Engineer: The target is a glutathione S-transferase family protein from Gammaproteobacteria, possibly one domain of it: MSTTLYGSSSTASLVVHWLLIELGIEHELVLLDFDRREHKAADYLALNPAGRVPTLRIDGLLLTEAAAIALYLADRHPEAGLLPAVGNPASGW

The starting antibody Fv, numbered sequentially along each chain, is: VH: QVQLVESGGGVVQPGRSLRLSCAASGFTSNDSFMHWVRQAPGKGLEWVAVMLNINGYIDYVDSVKGRFTISRDNSKNTLYLQMNRLRAEDTAVYYCARDDDSDGRYKPPFFYNGMAVWGQGTTVTVSS VL: DIQMTQSPSSLSASVGDRVTITCRASQGVTRYLGWYQQKPGKAPKRLIYAASKQASGVPSRFSGSGSGTEFTLTISSVQPEDFVTYYCLQHFSSPRTFGGGTKVEIK

Predicted structure:
Amino acid sequence: MSTTLYGSSSTASLVVHWLLIELGIEHELVLLDFDRREHKAADYLALNPAGRVPTLRIDGLLLTEAAAIALYLADRHPEAGLLPAVGNPASGW
Amino acid sequence: QVQLVESGGGVVQPGRSLRLSCAASGFTSNDSFMHWVRQAPGKGLEWVAVMLNINGYIDYVDSVKGRFTISRDNSKNTLYLQMNRLRAEDTAVYYCARDDDSDGRYKPPFFYNGMAVWGQGTTVTVSS
Amino acid sequence: DIQMTQSPSSLSASVGDRVTITCRASQGVTRYLGWYQQKPGKAPKRLIYAASKQASGVPSRFSGSGSGTEFTLTISSVQPEDFVTYYCLQHFSSPRTFGGGTKVEIK
Repeated sequence: MSTTLYGSSSTASLVVHWLLIELGIEHELVLLDFDRREHKAADYLALNPAGRVPTLRIDGLLLTEAAAIALYLADRHPEAGLLPAVGNPASGW
Repeated sequence: QVQLVESGGGVVQPGRSLRLSCAASGFTSNDSFMHWVRQAPGKGLEWVAVMLNINGYIDYVDSVKGRFTISRDNSKNTLYLQMNRLRAEDTAVYYCARDDDSDGRYKPPFFYNGMAVWGQGTTVTVSS
Repeated sequence: DIQMTQSPSSLSASVGDRVTITCRASQGVTRYLGWYQQKPGKAPKRLIYAASKQASGVPSRFSGSGSGTEFTLTISSVQPEDFVTYYCLQHFSSPRTFGGGTKVEIK
């Protein structure tokens, strides 16, 4: 089962990418070229209708919104002690 | 080897229905795009519909919206195209196609792949 | 909808000739452009994806170039099996659309 992060250089994508690395989750990173409007391509909009990054494909799911992704990862990896820091907007994630 | 085999074509009168099947083998992932593409006799290729199983995304070409329904059965690894209220202009060879030619391996960036794997096609003839 | 204008609709060539086929998109499609070969009575086969990347198992004589709105398929030295029909496909925008096709015929 593959794990893929669709992102860009945005802070939201970077946060999710760092969480995957910190949790030791093997993954592929797909960087969308916003200048070429790849975030608005039909195939990407099928994954994320809002046309935004990040989108995480993990455990057979497609997850969107960085805060929700962070909460998902924290819930599945309680040993890392990520709650409530990743679920709190004030934490800077 | 990823393989796609279509079936269910035939000769029908206008206004009737057919259901096409596309049996898929050689992959276990549900996160690829599956397409139906048709080709009228002596004509070019026309994209008809797409499905992404992981989240239920579906889209159609306008000329078939409301008449055709794409669906699938994961237990049989089979994609379907239910074609209702068939018209003479729906006469074509119907192909299914998949955007990923891997044996379940994800390949970034798969958005660029288009239609990597095609079935052999099944013929639909709509005539009185 | 993005219209794909493929030219020429047919051409004649001898074995060994360099063949060039073009597609023009009515709007930018970035690299979301593929080239497909179709032999009579057979399903299409992908030759080129991402405008310029050769699909697995495709002979090196097939190359693609271009981006945005104008794209070219080149066959550097046409072989006997290449006298068939070719299509471009844009899949940047829904509906996905094919060019009208180019039949390459033996001179």

Analyst: All structures and binding outcomes here are computed, and none has been checked by experiment.

Engineer: The first step is heavy-chain Asn55Asp with light-chain Ser93Asn. Asn55, in CDR-H2, hydrogen-bonds to the backbone of target Ala46 and rests against target Leu62. Ser93 grazes target Ala42.

Analyst: The pair is predicted to impair binding severely, leaving no reliable pose. Aspartate lacks asparagine's hydrogen-bond donor, which may matter beside that backbone, though either swap could be responsible.

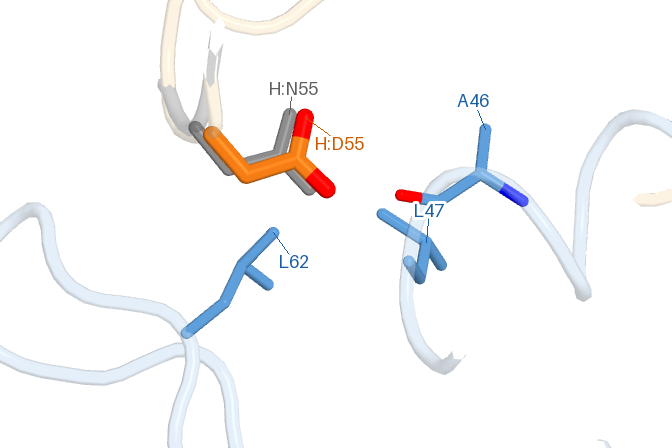
Heavy-chain Asn55Asp overlaid on the baseline pose near target Ala46, Leu47 and Leu62, with the old side chain gray, the new orange and the target blue. Only one of the repeated predictions is pictured each time, with dashes for its possible hydrogen bonds; the text goes by what most predictions agree on, which may be fewer bonds.

Engineer: Next come heavy-chain Ile54Leu/Tyr57Val and light-chain Phe92Asn. Ile54 touches target Gly60, Leu61 and Leu62, and Tyr57 covers target Ala46. Phe92, in CDR-L3, lies against target Arg37 and Ala41 and bonds backbone to backbone with target Ala42.

Analyst: A large predicted loss, with no trustworthy placement. Removing two aromatic rings plausibly strips away too much packing.

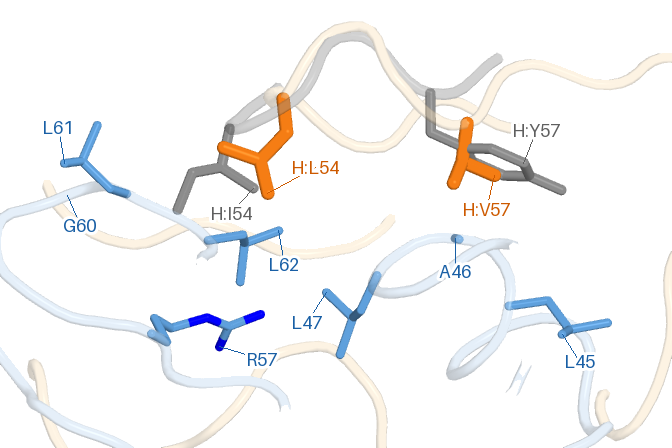
Heavy-chain Ile54Leu/Tyr57Val overlaid on the baseline pose near target Ala46, Gly60, Leu61 and Leu62.

Engineer: What about light-chain Phe92Val/Ser93Arg, at the ring on target Arg37 and the serine beside target Ala42?

Analyst: That ranks worse. Val92 keeps the contacts with target Ala41 and Ala42 but misses Arg37. Arg93 bonds to the backbone of target Lys40, yet brings positive charge near Arg37. Lost packing and repulsion may both contribute.

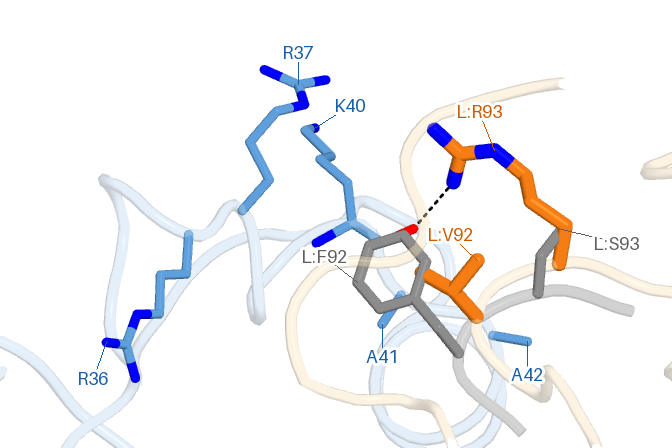
Light-chain Phe92Val/Ser93Arg with target Arg37, Lys40, Ala41 and Ala42.

Engineer: And heavy-chain Phe33Tyr with light-chain Arg96Leu? Phe33, in CDR-H1, sits against target Asp43 and Ala46, while Arg96 forms a salt bridge with that aspartate.

Analyst: It ranks far worse, and the pose becomes uncertain. Leucine cannot pair with a carboxylate, so target Asp43 probably loses an important partner. The added hydroxyl's effect is unclear.

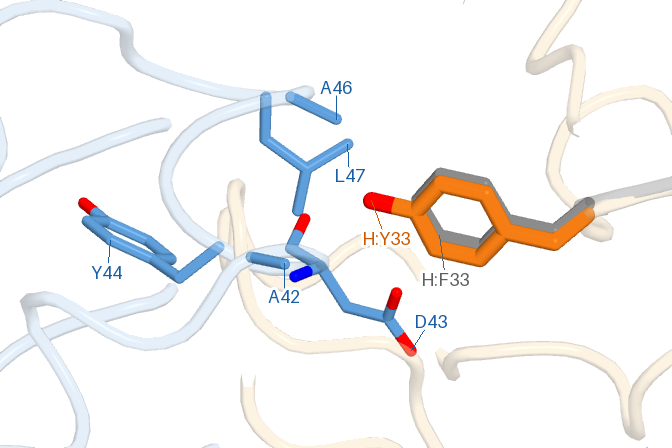
Heavy-chain Phe33Tyr overlaid on the baseline pose near target Asp43 and Ala46.

Engineer: Now light-chain Thr30Ser/Phe92Tyr. Thr30, in CDR-L1, touches target Arg36, and Phe92 still lies on target Arg37 and Ala41.

Analyst: This is a predicted gain and becomes the baseline. Tyr92 retains the ring's contacts and adds a hydrogen bond to the backbone of target Arg37, while Ser30 only brushes target Arg36 and Glu38. The new bond is a plausible cause, though the serine may contribute.

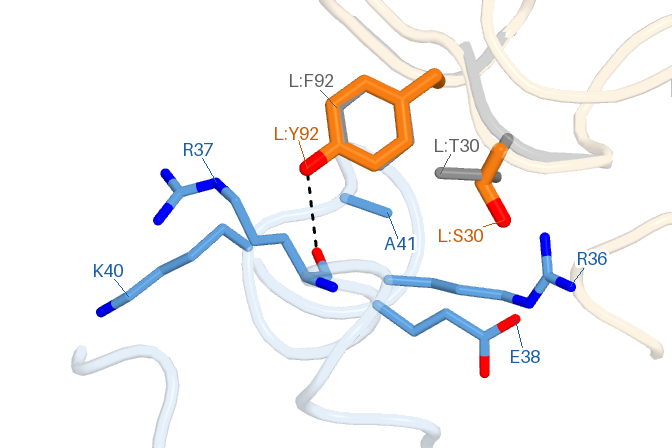
Light-chain Thr30Ser/Phe92Tyr with target Arg36, Arg37, Glu38 and Ala41.

Engineer: How does heavy-chain Leu52Asn/Phe111Leu fare? Leu52 contacts target Leu47. Phe111, in CDR-H3, nestles among target Tyr6, Leu32, Asp43, Tyr44 and Leu47.

Analyst: It ranks worse. Asn52 hardly reaches the target, and Leu111 lets go of target Leu32 and Leu47. Thinning the packing on Leu47 from both positions at once may outweigh new light-chain bonds to target Glu38.

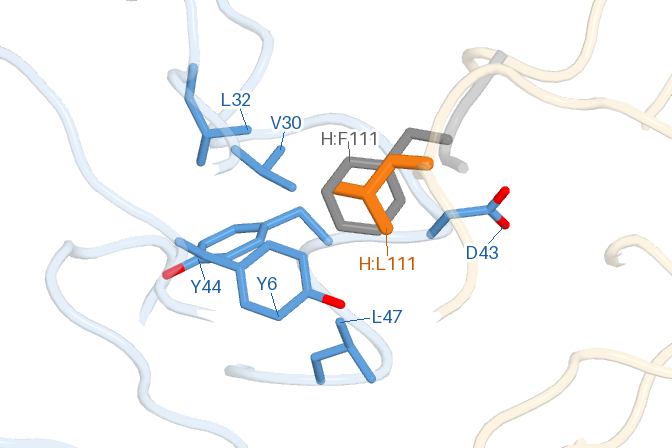
Heavy-chain Phe111Leu with target Tyr6, Leu32, Asp43, Tyr44 and Leu47.

Engineer: Consider heavy-chain Leu52Asp/Tyr106His/Tyr112Arg with light-chain Tyr92His. Leu52 meets target Leu47, Tyr106 touches target Ser2 and bonds to target Arg57, Tyr112 bonds to target Glu38, and Tyr92 holds target Arg37.

Analyst: The predicted loss is large, and no dependable pose emerges. A charge beside target Leu47 could be costly, as could giving up three tyrosines, but the causes cannot be separated.

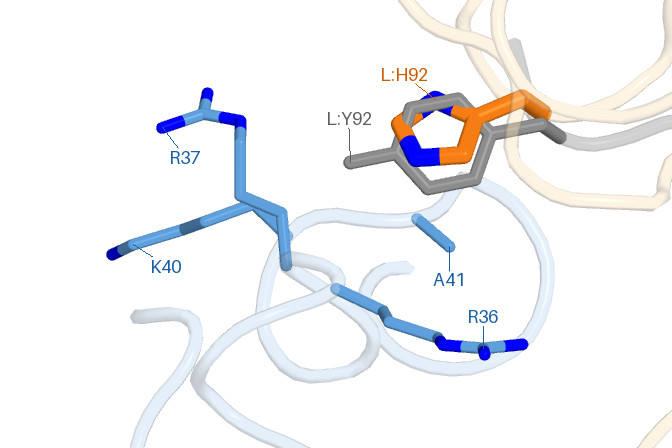
Light-chain Tyr92His with target Arg36, Arg37, Lys40 and Ala41.

Engineer: Then heavy-chain Phe33Met/Pro108Gly? Phe33 spans target Asp43 and Ala46, and Pro108 leans on target Thr4 and Glu28.

Analyst: These are predicted to impair binding. Met33 reaches only target Asp43, and Gly108 makes no lasting contact. Lost packing, including that on target Ala46, may explain it.

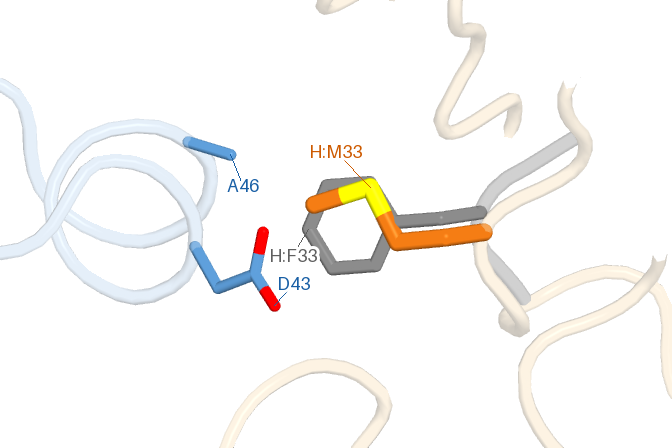
Heavy-chain Phe33Met with target Asp43 and Ala46.

Engineer: Next is heavy-chain Asp31Phe/Ile54Ser/Pro108Arg with light-chain Tyr92Arg. Asp31 salt-bridges target Arg57, and Ile54 contacts target Arg57, Gly60 and Leu62. Pro108 meets target Thr4 and Glu28, and Tyr92 covers target Arg37.

Analyst: The design ranks far worse. Phe31 takes over the isoleucine's contacts but forfeits the salt bridge, while Ser54 and Arg108 scarcely touch anything. Arg92 keeps the bond to target Arg37's backbone but sets like charges together. Poorer charge matching is one likely factor.

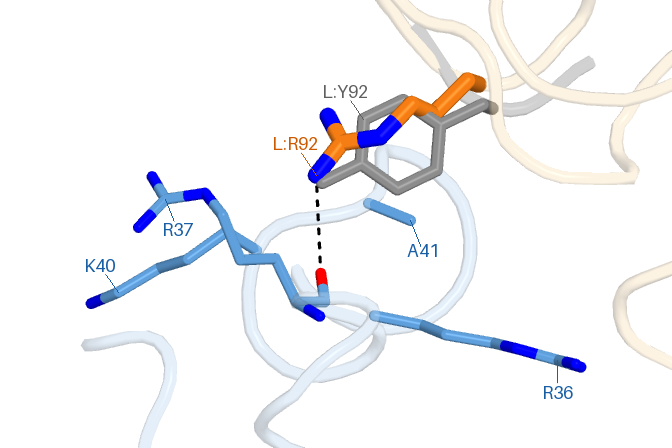
Light-chain Tyr92Arg with target Arg36, Arg37, Lys40 and Ala41.

Engineer: What of heavy-chain Asn55Asp/Tyr106Trp with light-chain Tyr92Leu? The old residues hydrogen-bond to target Ala46, Arg57 and Arg37, respectively.

Analyst: A large predicted loss, without a credible pose. Each swap removes or changes a hydrogen-bonding group. Asp55 has now appeared in two such losses, which casts suspicion on it without isolating it.

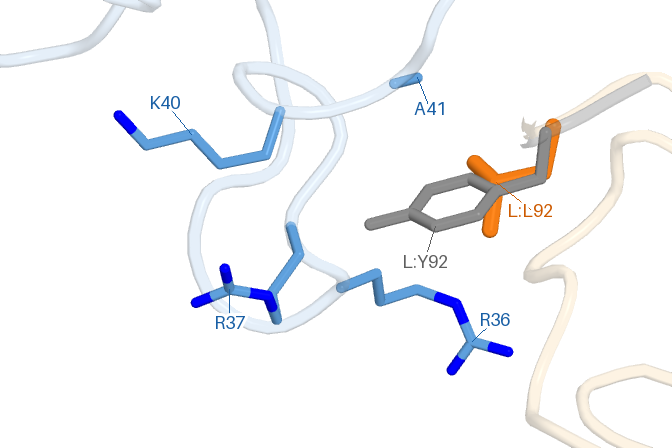
Light-chain Tyr92Leu with target Arg36, Arg37, Lys40 and Ala41.

Engineer: How about heavy-chain Phe33Leu with light-chain Tyr92Lys, replacing the rings on target Ala46 and Arg37?

Analyst: That pair ranks far worse. Leu33 touches only target Asp43, and Lys92 keeps target Ala41 and Ala42 but loses Arg37. A flexible, positive side chain probably substitutes poorly for a ring in this arginine-rich loop.

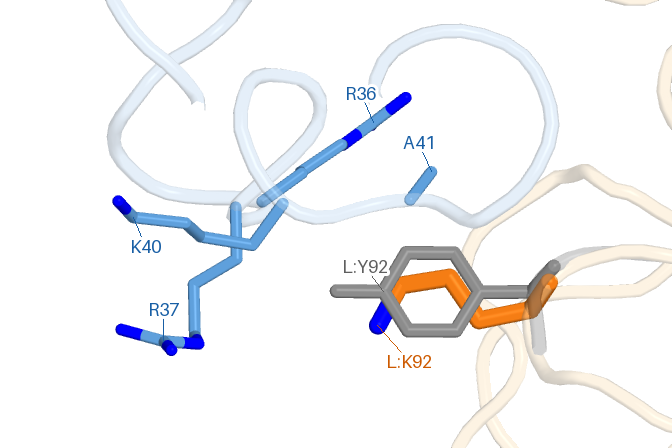
Light-chain Tyr92Lys with target Arg36, Arg37, Lys40 and Ala41.

Engineer: Now heavy-chain Tyr112Asn with light-chain Tyr92Gln. Tyr112 lies against target Glu38 and bonds to it, and Tyr92 does likewise with target Arg37.

Analyst: They are predicted to impair binding sharply. Asn112 has no persistent contact, and Gln92 drops target Arg37. Neutral amides apparently cannot replace the broad surfaces the rings offer this loop.

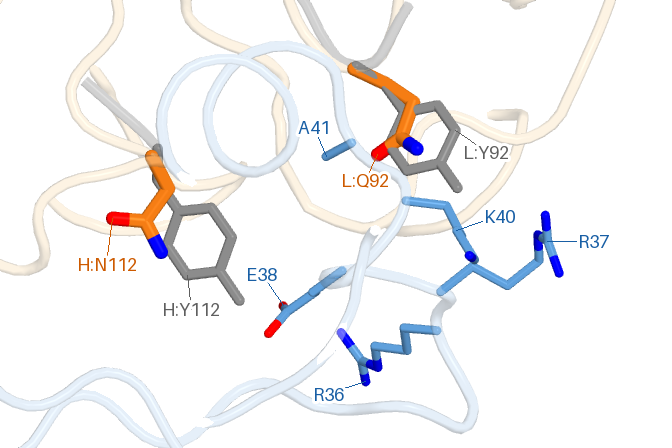
Light-chain Tyr92Gln and heavy-chain Tyr112Asn with target Arg37, Glu38 and Ala41.

Engineer: Take heavy-chain Pro109Ser/Phe111Leu/Tyr112Phe. Pro109 rests on target Arg57, Phe111 fills the patch around target Tyr6 and Tyr44, and Tyr112 bonds to target Glu38.

Analyst: This set is predicted to improve binding and is the new baseline. Ser109 hydrogen-bonds to target Arg57 and, through backbone, to target Tyr6. Leu111 retains target Asp43 and Tyr44. Phe112 still covers target Glu38, which gains a bond from light-chain Ser30. The serine bonds may offset the reduced packing, and the hydroxyl at 112 looks dispensable here.

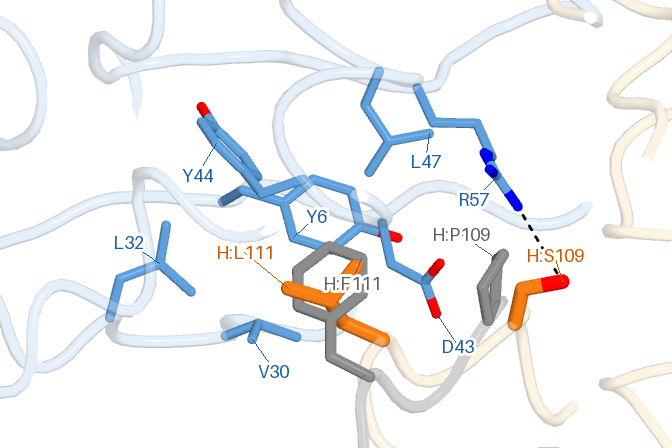
Heavy-chain Pro109Ser/Phe111Leu with target Tyr6, Asp43, Tyr44 and Arg57.

Engineer: And heavy-chain Phe33Pro/Leu52Asn/Asp99Asn/Pro108Gly? Phe33 covers target Asp43 and Ala46, and Leu52 now only skims the target around Leu47. Asp99, which earlier sat near target Asp43, has no stable contact. Pro108 touches target Ser2.

Analyst: It ranks better, so all four swaps enter the baseline. Pro33 keeps target Ala46, Asn52 bonds to that residue's backbone, and Asn99 bonds to target Asp43. Gly108 makes only faint contact, and light-chain Tyr92 releases target Arg37. Trading an acid for a donor near Asp43 plausibly helps. Asn52 and Gly108 both appeared in earlier losses, so their value may depend on their neighbours.

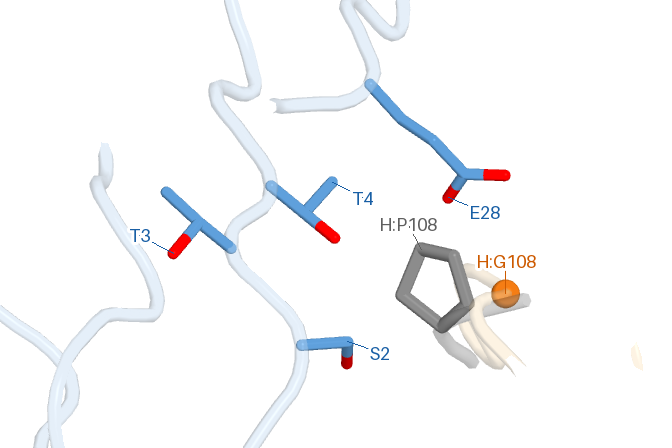
Heavy-chain Pro108Gly with target Ser2, Thr4 and Glu28.

Engineer: What about heavy-chain Asn55Ile/Asn99Lys with light-chain Ser94Leu? Asn55 now bonds to the backbones of target Ala46 and Leu47 and touches target Pro49. Asn99 bonds to target Asp43, and Ser94 grazes target Ala42.

Analyst: The result is a large predicted loss. Ile55 keeps only target Pro49, Lys99 salt-bridges target Asp43, and Leu94 adds nothing. The missing backbone bonds may cost more than the salt bridge returns.

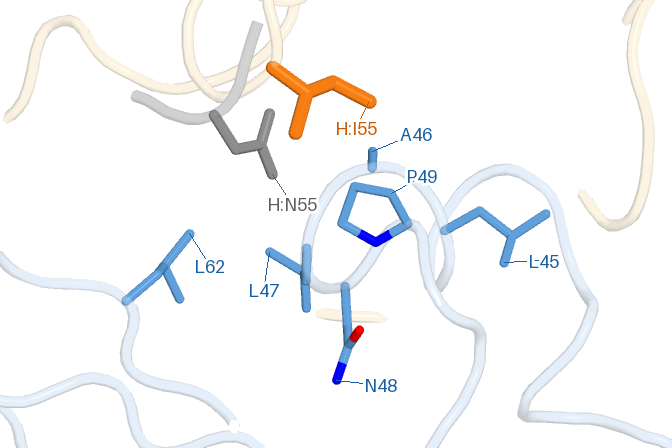
Heavy-chain Asn55Ile with target Ala46, Leu47 and Pro49.

Engineer: Then heavy-chain Thr28Asn/Asn55Asp/Gly108Asp with light-chain Arg96Ser? Thr28 has no regular partner, Asn55 holds the target backbone, and Gly108 brushes target Ser2, Glu28 and Arg57. Arg96 touches target Ala42 and salt-bridges target Asp43.

Analyst: It ranks far worse. Asn28, Asp55 and Ser96 make no sustained contacts, Asp108 approaches the like-charged target Glu28, and heavy-chain Asp31 loses its salt bridge to target Arg57. Lost polar anchors and added repulsion probably act together.

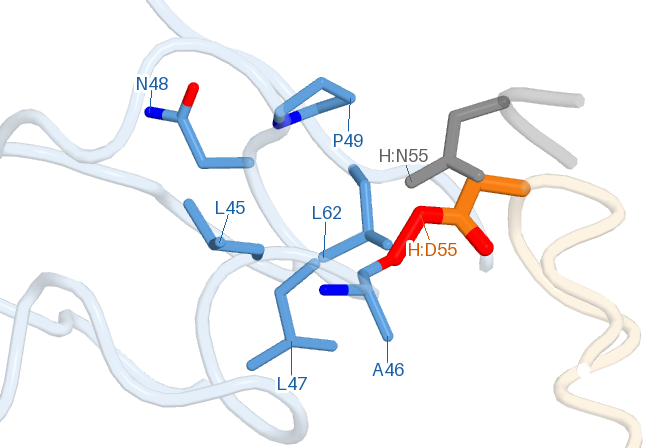
Heavy-chain Asn55Asp with target Ala46, Leu47 and Pro49.

Engineer: Which design is best overall?

Analyst: The one carrying light-chain Thr30Ser/Phe92Tyr and heavy-chain Phe33Pro/Leu52Asn/Asp99Asn/Pro108Gly/Pro109Ser/Phe111Leu/Tyr112Phe. It ranks far better than the start, with a confidently predicted interface: VH: QVQLVESGGGVVQPGRSLRLSCAASGFTSNDSPMHWVRQAPGKGLEWVAVMNNINGYIDYVDSVKGRFTISRDNSKNTLYLQMNRLRAEDTAVYYCARNDDSDGRYKGSFLFNGMAVWGQGTTVTVSS VL: DIQMTQSPSSLSASVGDRVTITCRASQGVSRYLGWYQQKPGKAPKRLIYAASKQASGVPSRFSGSGSGTEFTLTISSVQPEDFVTYYCLQHYSSPRTFGGGTKVEIK

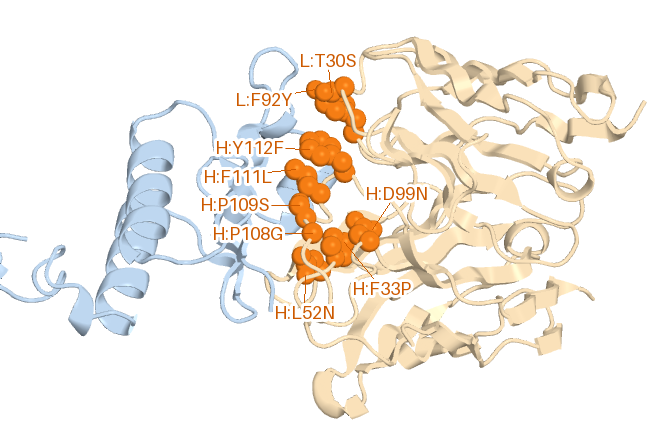
The whole final complex, with the target pale blue, the binder pale orange and side chains that differ from the start as orange spheres.

Engineer: So what does this target want from a binder?

Analyst: The predictions favor hydrogen-bond donors for the backbone of target Ala46 and Leu47, supplied by heavy-chain Asn52 and Asn55. Target Asp43 suits positive or neutral polar partners: light-chain Arg96 and His91, and heavy-chain Asn99. Target Arg57 suits acids, namely heavy-chain Asp31 and Asp100.

The target loop from Arg36 to Ala41 favors aromatic rings at light-chain 32 and 92 and heavy-chain 112, with light-chain Ser30 and Arg31 bonding to target Glu38. Heavy-chain Ile54 provides hydrophobic cover for target Leu61 and Leu62, as Leu111 does for target Tyr6, Tyr44 and Leu47, with the small, polar Ser109 bonding alongside.

The swaps always came in groups, so individual effects remain inferences. Still, the predictions argue against replacing heavy-chain Asn55 or light-chain Arg96, putting anything but phenylalanine or tyrosine at light-chain 92, and placing positive charge beside target Arg37 or negative charge beside target Glu28 and Asp43.